# Reading a minibinder's interface with PemK

A lone phenylalanine sits on a strand of the bacterial growth inhibitor PemK, in a site otherwise rich in basic, small and polar residues. Our binder for this target is an 80-residue miniprotein. All structures here are computed, and each change in binding reflects how a model rates the predicted interface, with nothing measured.

Target sequence: MRRGDLVTIAGRIGGDYEGKPRPAVIIQSDDFPETDSVTVSPLTSVDADAPLLRLRIDPTPTNNLRHTSWVMIDKIATVRRVNIGQAFGRLDDAELVQLNRALPVFLGLAG

Starting binder: VLFEADGGILVLEFDVEDKSDSTADFLIDFLIKEGGFTLQPDDDKYVISLKNKKYELYIMFFNRPNGQSYYIMLQPREDN

Modelled complex:
């Protein structure tokens, strides 16, 4: 389980009331592999016109997504490891670069 | 692989060597006919949602180079 892995999450994630499962990307640094919970950003297949809060990811052979998806930059959540399935795919390098640019902006860390 | 998540949730993960959606079609038909499940509307393209009197059941599946990976989540319903 590494940063950039795409996993499925059981149960509620973030502020959403729905209990259905959802794909998510691991955003937690690989320097912290022993935490009880893992920090993730969920993905959605629903297009919202919010480019600073949504990172578009198209299907690739590496990420194994079936649909155009958006990483929900503003829905960062911690999830207990017991609720995390096996990785089904991984963001490619270009997608990781875009993620690394979007997160600091949202978190107020980009000058 | 079968594991238990929080809240009494059961998860089954497995791979198939078929790139078509025929496994998903079979599962849905089986669950309706034999499990008493009904399809639920959902705007999310990833999740196929079903429920019966006792359970909510969700199916997700993803590409693989030579097939598909399936994720099935079963959650008990609150009947009150």
């Amino acid at each position: 389980m590494r940063r950039g892995d795409l996993v499925t999450i059981a149960g509620r994630i973030g502020g959403d009331y729905e209990g259905k499962p959802r794909p998510a990307v691991i955003i937690q640094s690989d320097d912290f592999p022993e935490t009880d919970s893992v920090t993730v950003s969920p993905l959605t297949s629903v297009d919202a016109d919010a480019p600073l809060l949504r990172l578009r990811i198209d299907p690739t052979p590496t990420n194994n997504l079936r649909h155009t998806s958006w990483v929900m930059i503003d829905k960062i959540a911690t999830v207990r490891r017991v609720n995390i399935g096996q990785a089904f795919g991984r963001l490619d390098d270009a997608e990781l670069v875009q993620l690394n640019r979007a997160l600091p902006v949202f978190l107020g860390l980009a000058g | 692989v079968l594991f238990e998540a929080d809240g009494g949730i059961l998860v089954l993960e497995f791979d198939v060597e078929d790139k078509s959606d025929s496994t998903a079609d079979f599962l849905i038909d089986f669950l309706i006919k034999e499990g008493g499940f009904t399809l639920q509307p959902d705007d999310d393209k990833y999740v196929i949602s079903l429920k019966n009197k006792k359970y909510e059941l969700y199916i997700m599946f993803f590409n693989r180079p030579n097939g598909q990976s399936y994720y099935i989540m079963l959650q008990p319903r609150e009947d009150n």

Each mutant carries substitutions in the binder and is compared with the baseline, the best design up to that point.

## Around the target's Lys20 to Pro23 stretch

Q: The binder's Val47, in a loop, rests against the target's Lys20. What does V47I do?

A: Predicted binding is essentially unchanged, and the baseline stays. Ile47 meets the same lysine, so the extra carbon seems to add little.

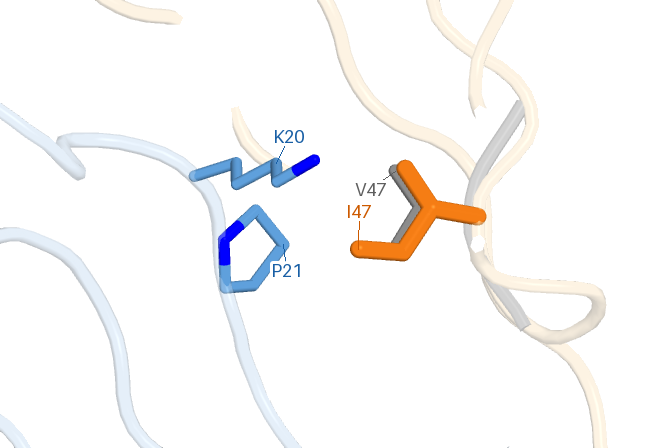
V47I beside the target's Lys20 and Pro21, with the old side chain gray, the new one orange and target residues blue. In every panel, a dashed line is a polar contact in that particular model; the text goes by what most predictions agree on, which may be fewer bonds.

Q: Met60, on binder strand 4, lies across the target's Pro21, Arg22 and Pro23. How does M60F fare?

A: It is a poorer predicted binder. Phe60 touches the target's Thr8 and Pro23, leaving Pro21 and Arg22, and contacts shift elsewhere too. A rigid ring may fit here less comfortably than flexible methionine.

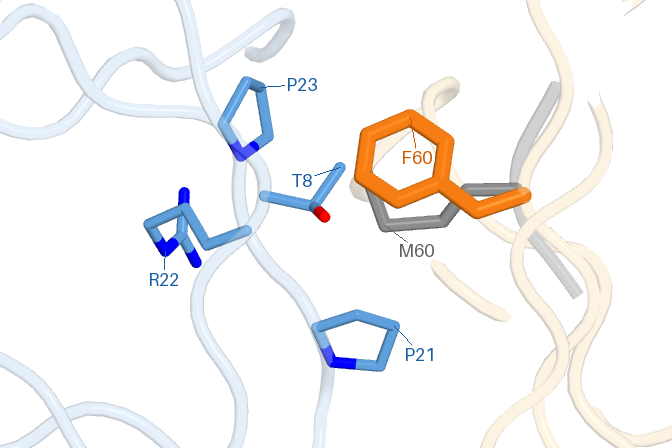
M60F with the target's Thr8, Pro21, Arg22 and Pro23.

Q: Next door, the binder's Phe61 leans on the target's Arg66. What happens with M60F+F61Y?

A: The pair is predicted to destabilize the complex. Tyr61 hydrogen-bonds to Arg66, but the binder's Asp21 loses its salt bridge to that arginine. Phe60 keeps methionine's partners this time. Both Phe60 mutants lose contact with the target's Gly85, so the ring may disturb how the binder sits.

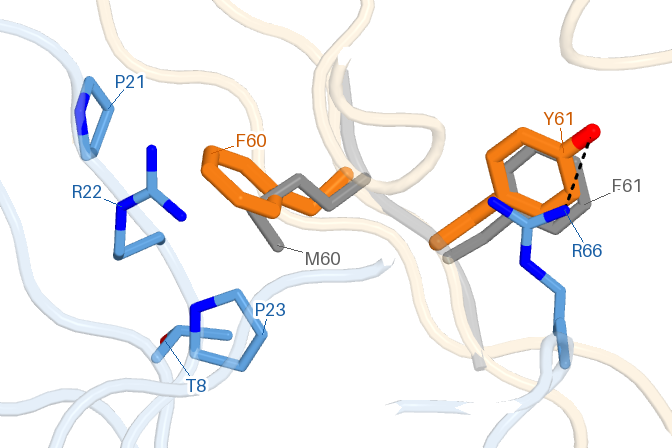
M60F+F61Y with the target's Pro21, Arg22, Pro23 and Arg66.

Q: The binder's loop residue Tyr46 touches the target's Pro23, Ser45, Leu65, His67 and Ser69, hydrogen-bonding to Ser69 and the His67 backbone. What do you expect from Y46N?

A: This mutant is a better predicted binder and becomes the baseline. Asn46 keeps only the Pro23 contact and the Ser69 bond, while the binder's Asn63 gains a hydrogen bond to the target's Arg66. A smaller polar residue may let the loop settle more easily, though the contacts alone do not explain the gain.

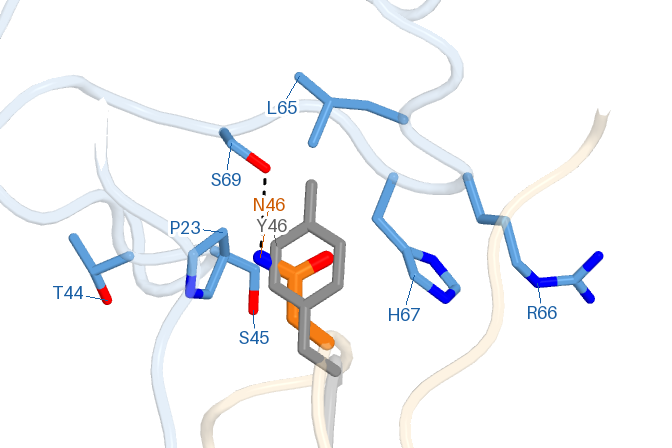
Y46N among the target's Pro23, Ser45, Leu65, His67 and Ser69.

## Strand 4 and the loop before it

Q: On binder strand 4, Tyr58 covers the target's Lys20 and Pro21, and Phe62 meets the target's Thr8 and Phe88. Where does Y58F+F62V lead?

A: It gives a far poorer predicted binder. Phe58 keeps the same partners, while Val62 holds on to Phe88 but trades Thr8 for the target's Asn64. The missing hydroxyl, the missing ring or both could be responsible.

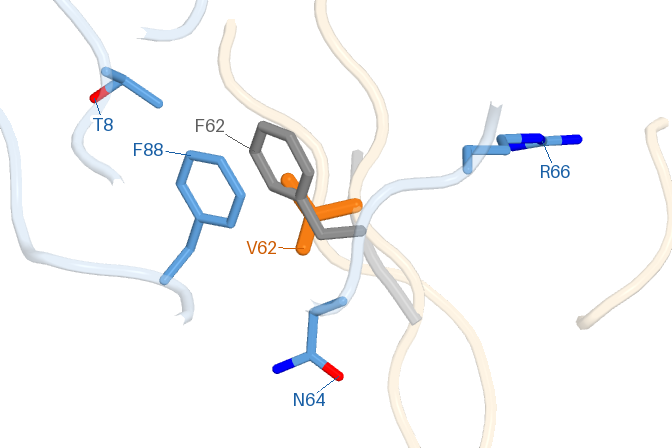
F62V with the target's Thr8, Asn64, Arg66 and Phe88.

Q: The binder's loop residue Asp44 forms a salt bridge with the target's Arg22 and a hydrogen bond with its Ser45. What if it changes along with Tyr58, the cover for Lys20 and Pro21, in D44S+Y58E?

A: The substitutions are predicted to destabilize the complex greatly. Ser44 keeps the hydrogen bond without the salt bridge, Glu58 touches only Pro21, and the binder's Asp42 loses its bridge to Lys20. Lost charge pairing and lost aromatic packing are both plausible causes.

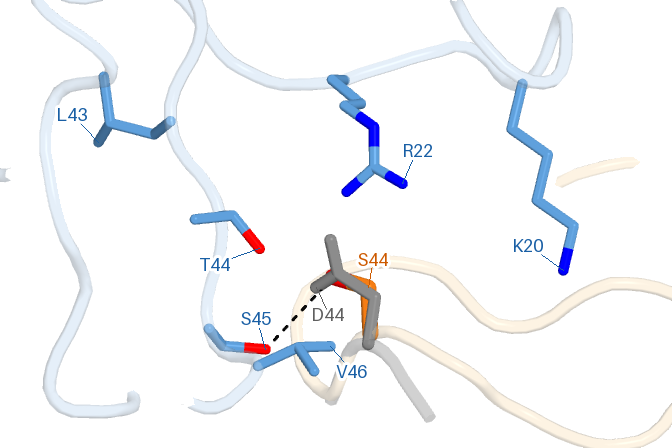
D44S near the target's Lys20, Arg22, Thr44 and Ser45.

## The early strands and the binder's loops

Q: On binder strand 2, Val11 grazes the target's Ala10, while Glu13 lies against the target's Gly85 and Gln86 and bonds to the latter's backbone. Does V11I+E13S make a difference?

A: It is about as good a predicted binder as the baseline, which stays. Ile11 still only brushes Ala10, and Ser13 has no lasting contact, suggesting that the glutamate contributes little.

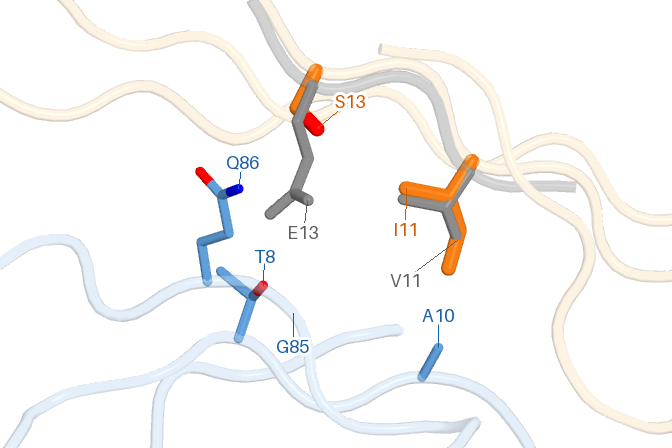
V11I+E13S with the target's Thr8, Ala10, Gly85 and Gln86.

Q: The binder's Asn46 meets the target's Pro23 and Ser69, and its loop neighbor Val47 now touches the target's Lys20 and Pro21. What comes of N46Q+V47I?

A: Predicted stability holds level, and neither substitution is kept. Gln46 lies against the target's Pro23 and Ser45 without the Ser69 bond, and Ile47 touches just Lys20. Either amide appears acceptable at position 46.

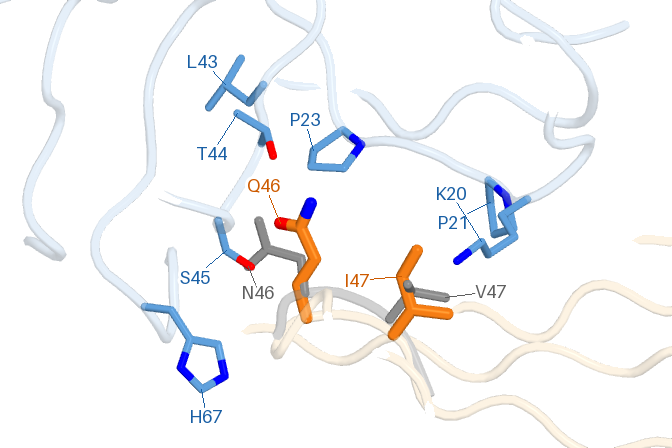
N46Q+V47I with the target's Lys20, Pro21, Pro23 and Ser45.

Q: Phe3, on binder strand 1, rests on the target's Gly85. The binder's loop residue Lys45 touches the target's His67 and uses its backbone to bond with both His67 and Ser45. How about F3N+K45L?

A: The mutant is neither a better nor a poorer predicted binder, so the baseline stands. Asn3 makes no steady contact. Leu45 keeps both bonds and lies against both partners, probably because backbone bonds do not require a lysine side chain.

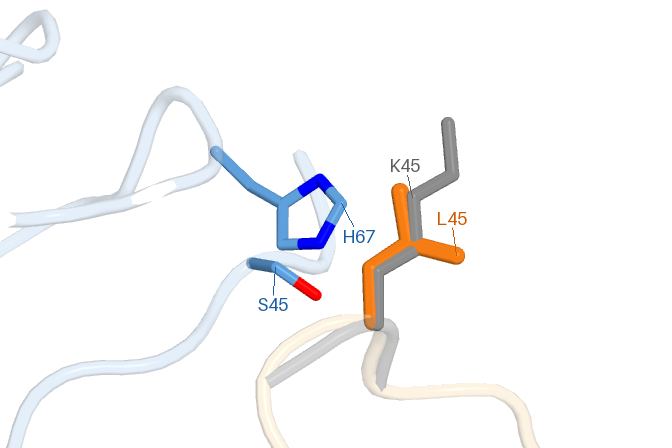
K45L beside the target's Ser45 and His67.

Q: Asp6, on binder strand 1, pairs with the charge of the target's Arg80 and hydrogen-bonds to its Asn83. The binder's loop residue Arg64 skims the target's Asn64, Ala87 and Phe88. What follows from D6H+R64I?

A: Predicted binding hardly moves, and the pair is left behind. His6 only brushes the target's Val82 and Asn83, and Ile64 remains peripheral. The contacts do not explain why losing the aspartate's bonds costs so little.

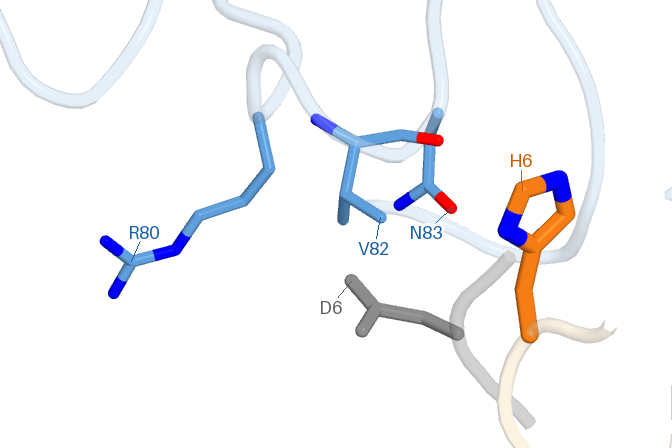
D6H with the target's Arg80, Val82 and Asn83.

## Strands 4 and 5 and the charged contacts

Q: The binder's Phe62 sits against the target's Thr8 and Phe88, and Met73, on binder strand 5, against the target's Ala10 and Pro21. What does F62E+M73H do?

A: A poorer predicted binder results. Glu62 still touches Phe88 and bonds to the backbone of the target's Arg66, while His73 keeps methionine's partners. Placing polar groups on these largely nonpolar surfaces probably carries a cost in shedding water, though neither substitution is tested alone.

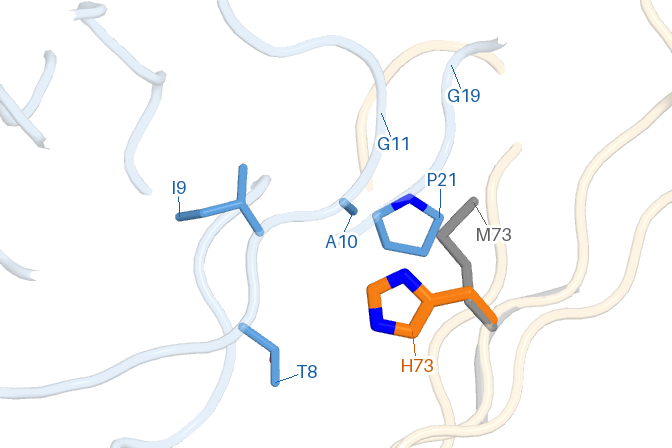
M73H near the target's Ala10, Gly19 and Pro21.

Q: The binder's Asp6 bridges to the target's Arg80, and the binder's loop residue Asp42 to the target's Lys20. What is your guess for D6M+D42K?

A: It is predicted to destabilize the complex. Met6 merely touches the target's Asn83, and Lys42 finds no steady partner. Since an earlier mutant tolerates losing Asp6, suspicion falls on the positive charge near Lys20, although methionine may contribute.

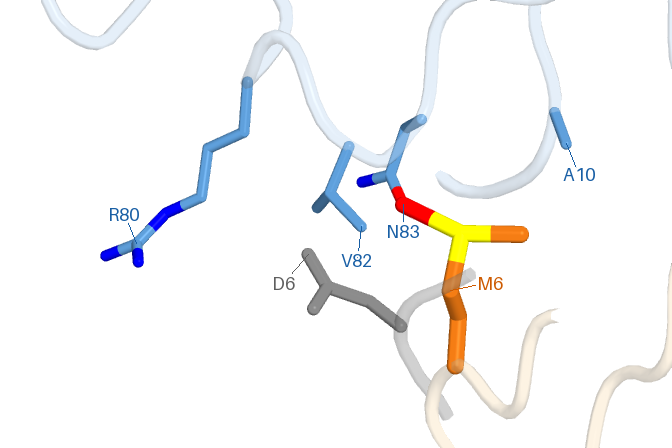
D6M with the target's Ala10, Arg80, Val82 and Asn83.

Q: Gln68, on binder strand 5, just reaches the target's Arg66. Suppose it changes together with the binder's Phe62, which lies on Thr8 and Phe88. How does F62W+Q68L fare?

A: The pair is predicted to stabilize the complex and joins the baseline. Trp62 hydrogen-bonds to the target's Thr8 and spreads over its Pro23, Leu65 and Phe88, while Leu68 settles against Arg66. The binder's Asn46 gives up its target contacts. Tryptophan's broad ring and NH group seem suited to a nonpolar patch bordered by a hydroxyl, but leucine may share the credit.

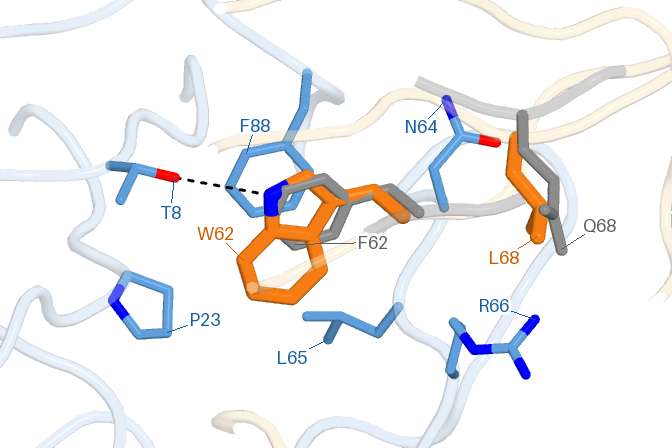
F62W+Q68L with the target's Thr8, Pro23, Leu65, Arg66 and Phe88.

## Strand 1 and the loop facing Lys20 and Ser45

Q: Ala5, on binder strand 1, touches the target's Asn83, and the binder's Asp42 still pairs with Lys20. What happens with A5L+D42E?

A: The predicted complex is about as stable as before, and the baseline is retained. Leu5 keeps the Asn83 contact. Glu42 loses the salt bridge, but the binder's Asp43 takes it over, which may compensate.

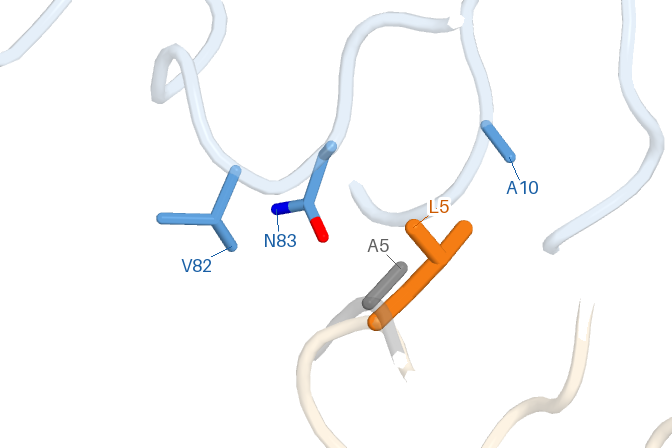
A5L beside the target's Ala10, Val82 and Asn83.

Q: Take the binder's Ala5 again, beside Asn83, and its Lys45, whose backbone bonds to the target's Ser45 and His67. What about A5W+K45T?

A: This is a poorer predicted binder. Trp5 reaches the target's Ala10, Val82 and Asn83, but the binder's Asp6 loses its hydrogen bonds to Asn83. Thr45 adds a bond to Ser45 and drops the one to His67. Crowding by tryptophan or a shift in the loop could account for the decline.

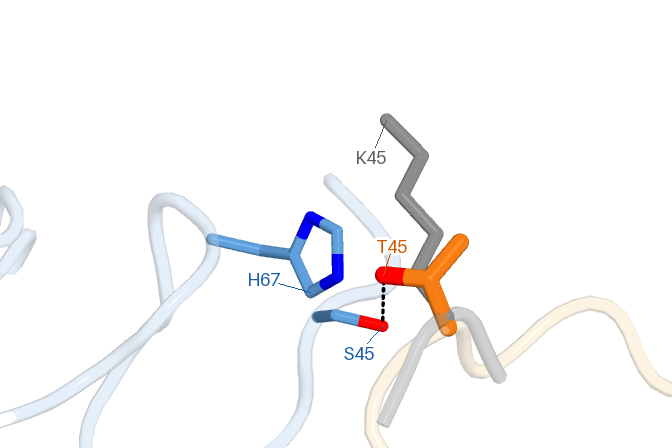
K45T with the target's Ser45 and His67.

Q: On binder strand 1, Val1 has no steady partner, and Phe3 rests on the target's Gly85. What does V1N+F3Y bring?

A: It yields a better predicted binder, and both substitutions are kept. Tyr3 stays on Gly85 and adds a hydrogen bond to its backbone, while Asn1 grazes the target's Gln86. The binder's Asp44 also gains a salt bridge to Lys20. Glycine leaves its backbone accessible, so the new hydroxyl is a likely contributor, though it is not tested separately.

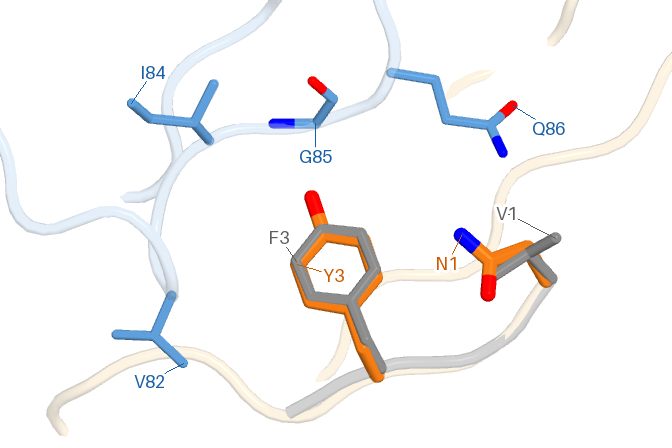
V1N+F3Y with the target's Val82, Ile84, Gly85 and Gln86.

## The whole interface

The best design carries V1N+F3Y+Y46N+F62W+Q68L. It is a far better predicted binder than the start, and its interface is modelled with confidence.

Final binder: NLYEADGGILVLEFDVEDKSDSTADFLIDFLIKEGGFTLQPDDDKNVISLKNKKYELYIMFWNRPNGLSYYIMLQPREDN

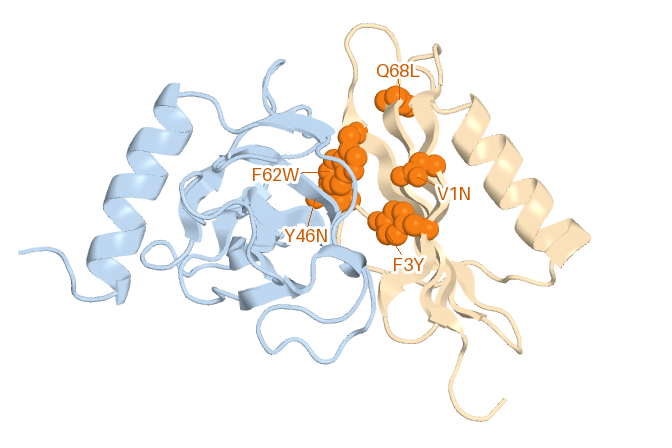
The final complex, with the target pale blue, the binder pale orange and side chains that differ from the start as orange spheres.

What does PemK want from a binder? The predictions favor a large aromatic at binder position 62, facing the target's Thr8, Pro23, Leu65 and Phe88, with tryptophan doing best in the company of Leu68. They favor keeping the binder's Tyr58, Met60 and Met73 around the target's Pro21, an amide rather than tyrosine at position 46, and an acidic loop residue within reach of the target's Lys20. On strand 1, they favor Tyr3, alongside Asn1, bonding to the target's Gly85 backbone.

The predictions argue against phenylalanine at binder position 60. With less certainty, because the substitutions come in pairs, they also disfavor a small or charged residue at 62, replacing Tyr58, a positive charge at 42 and a bulky ring at 5.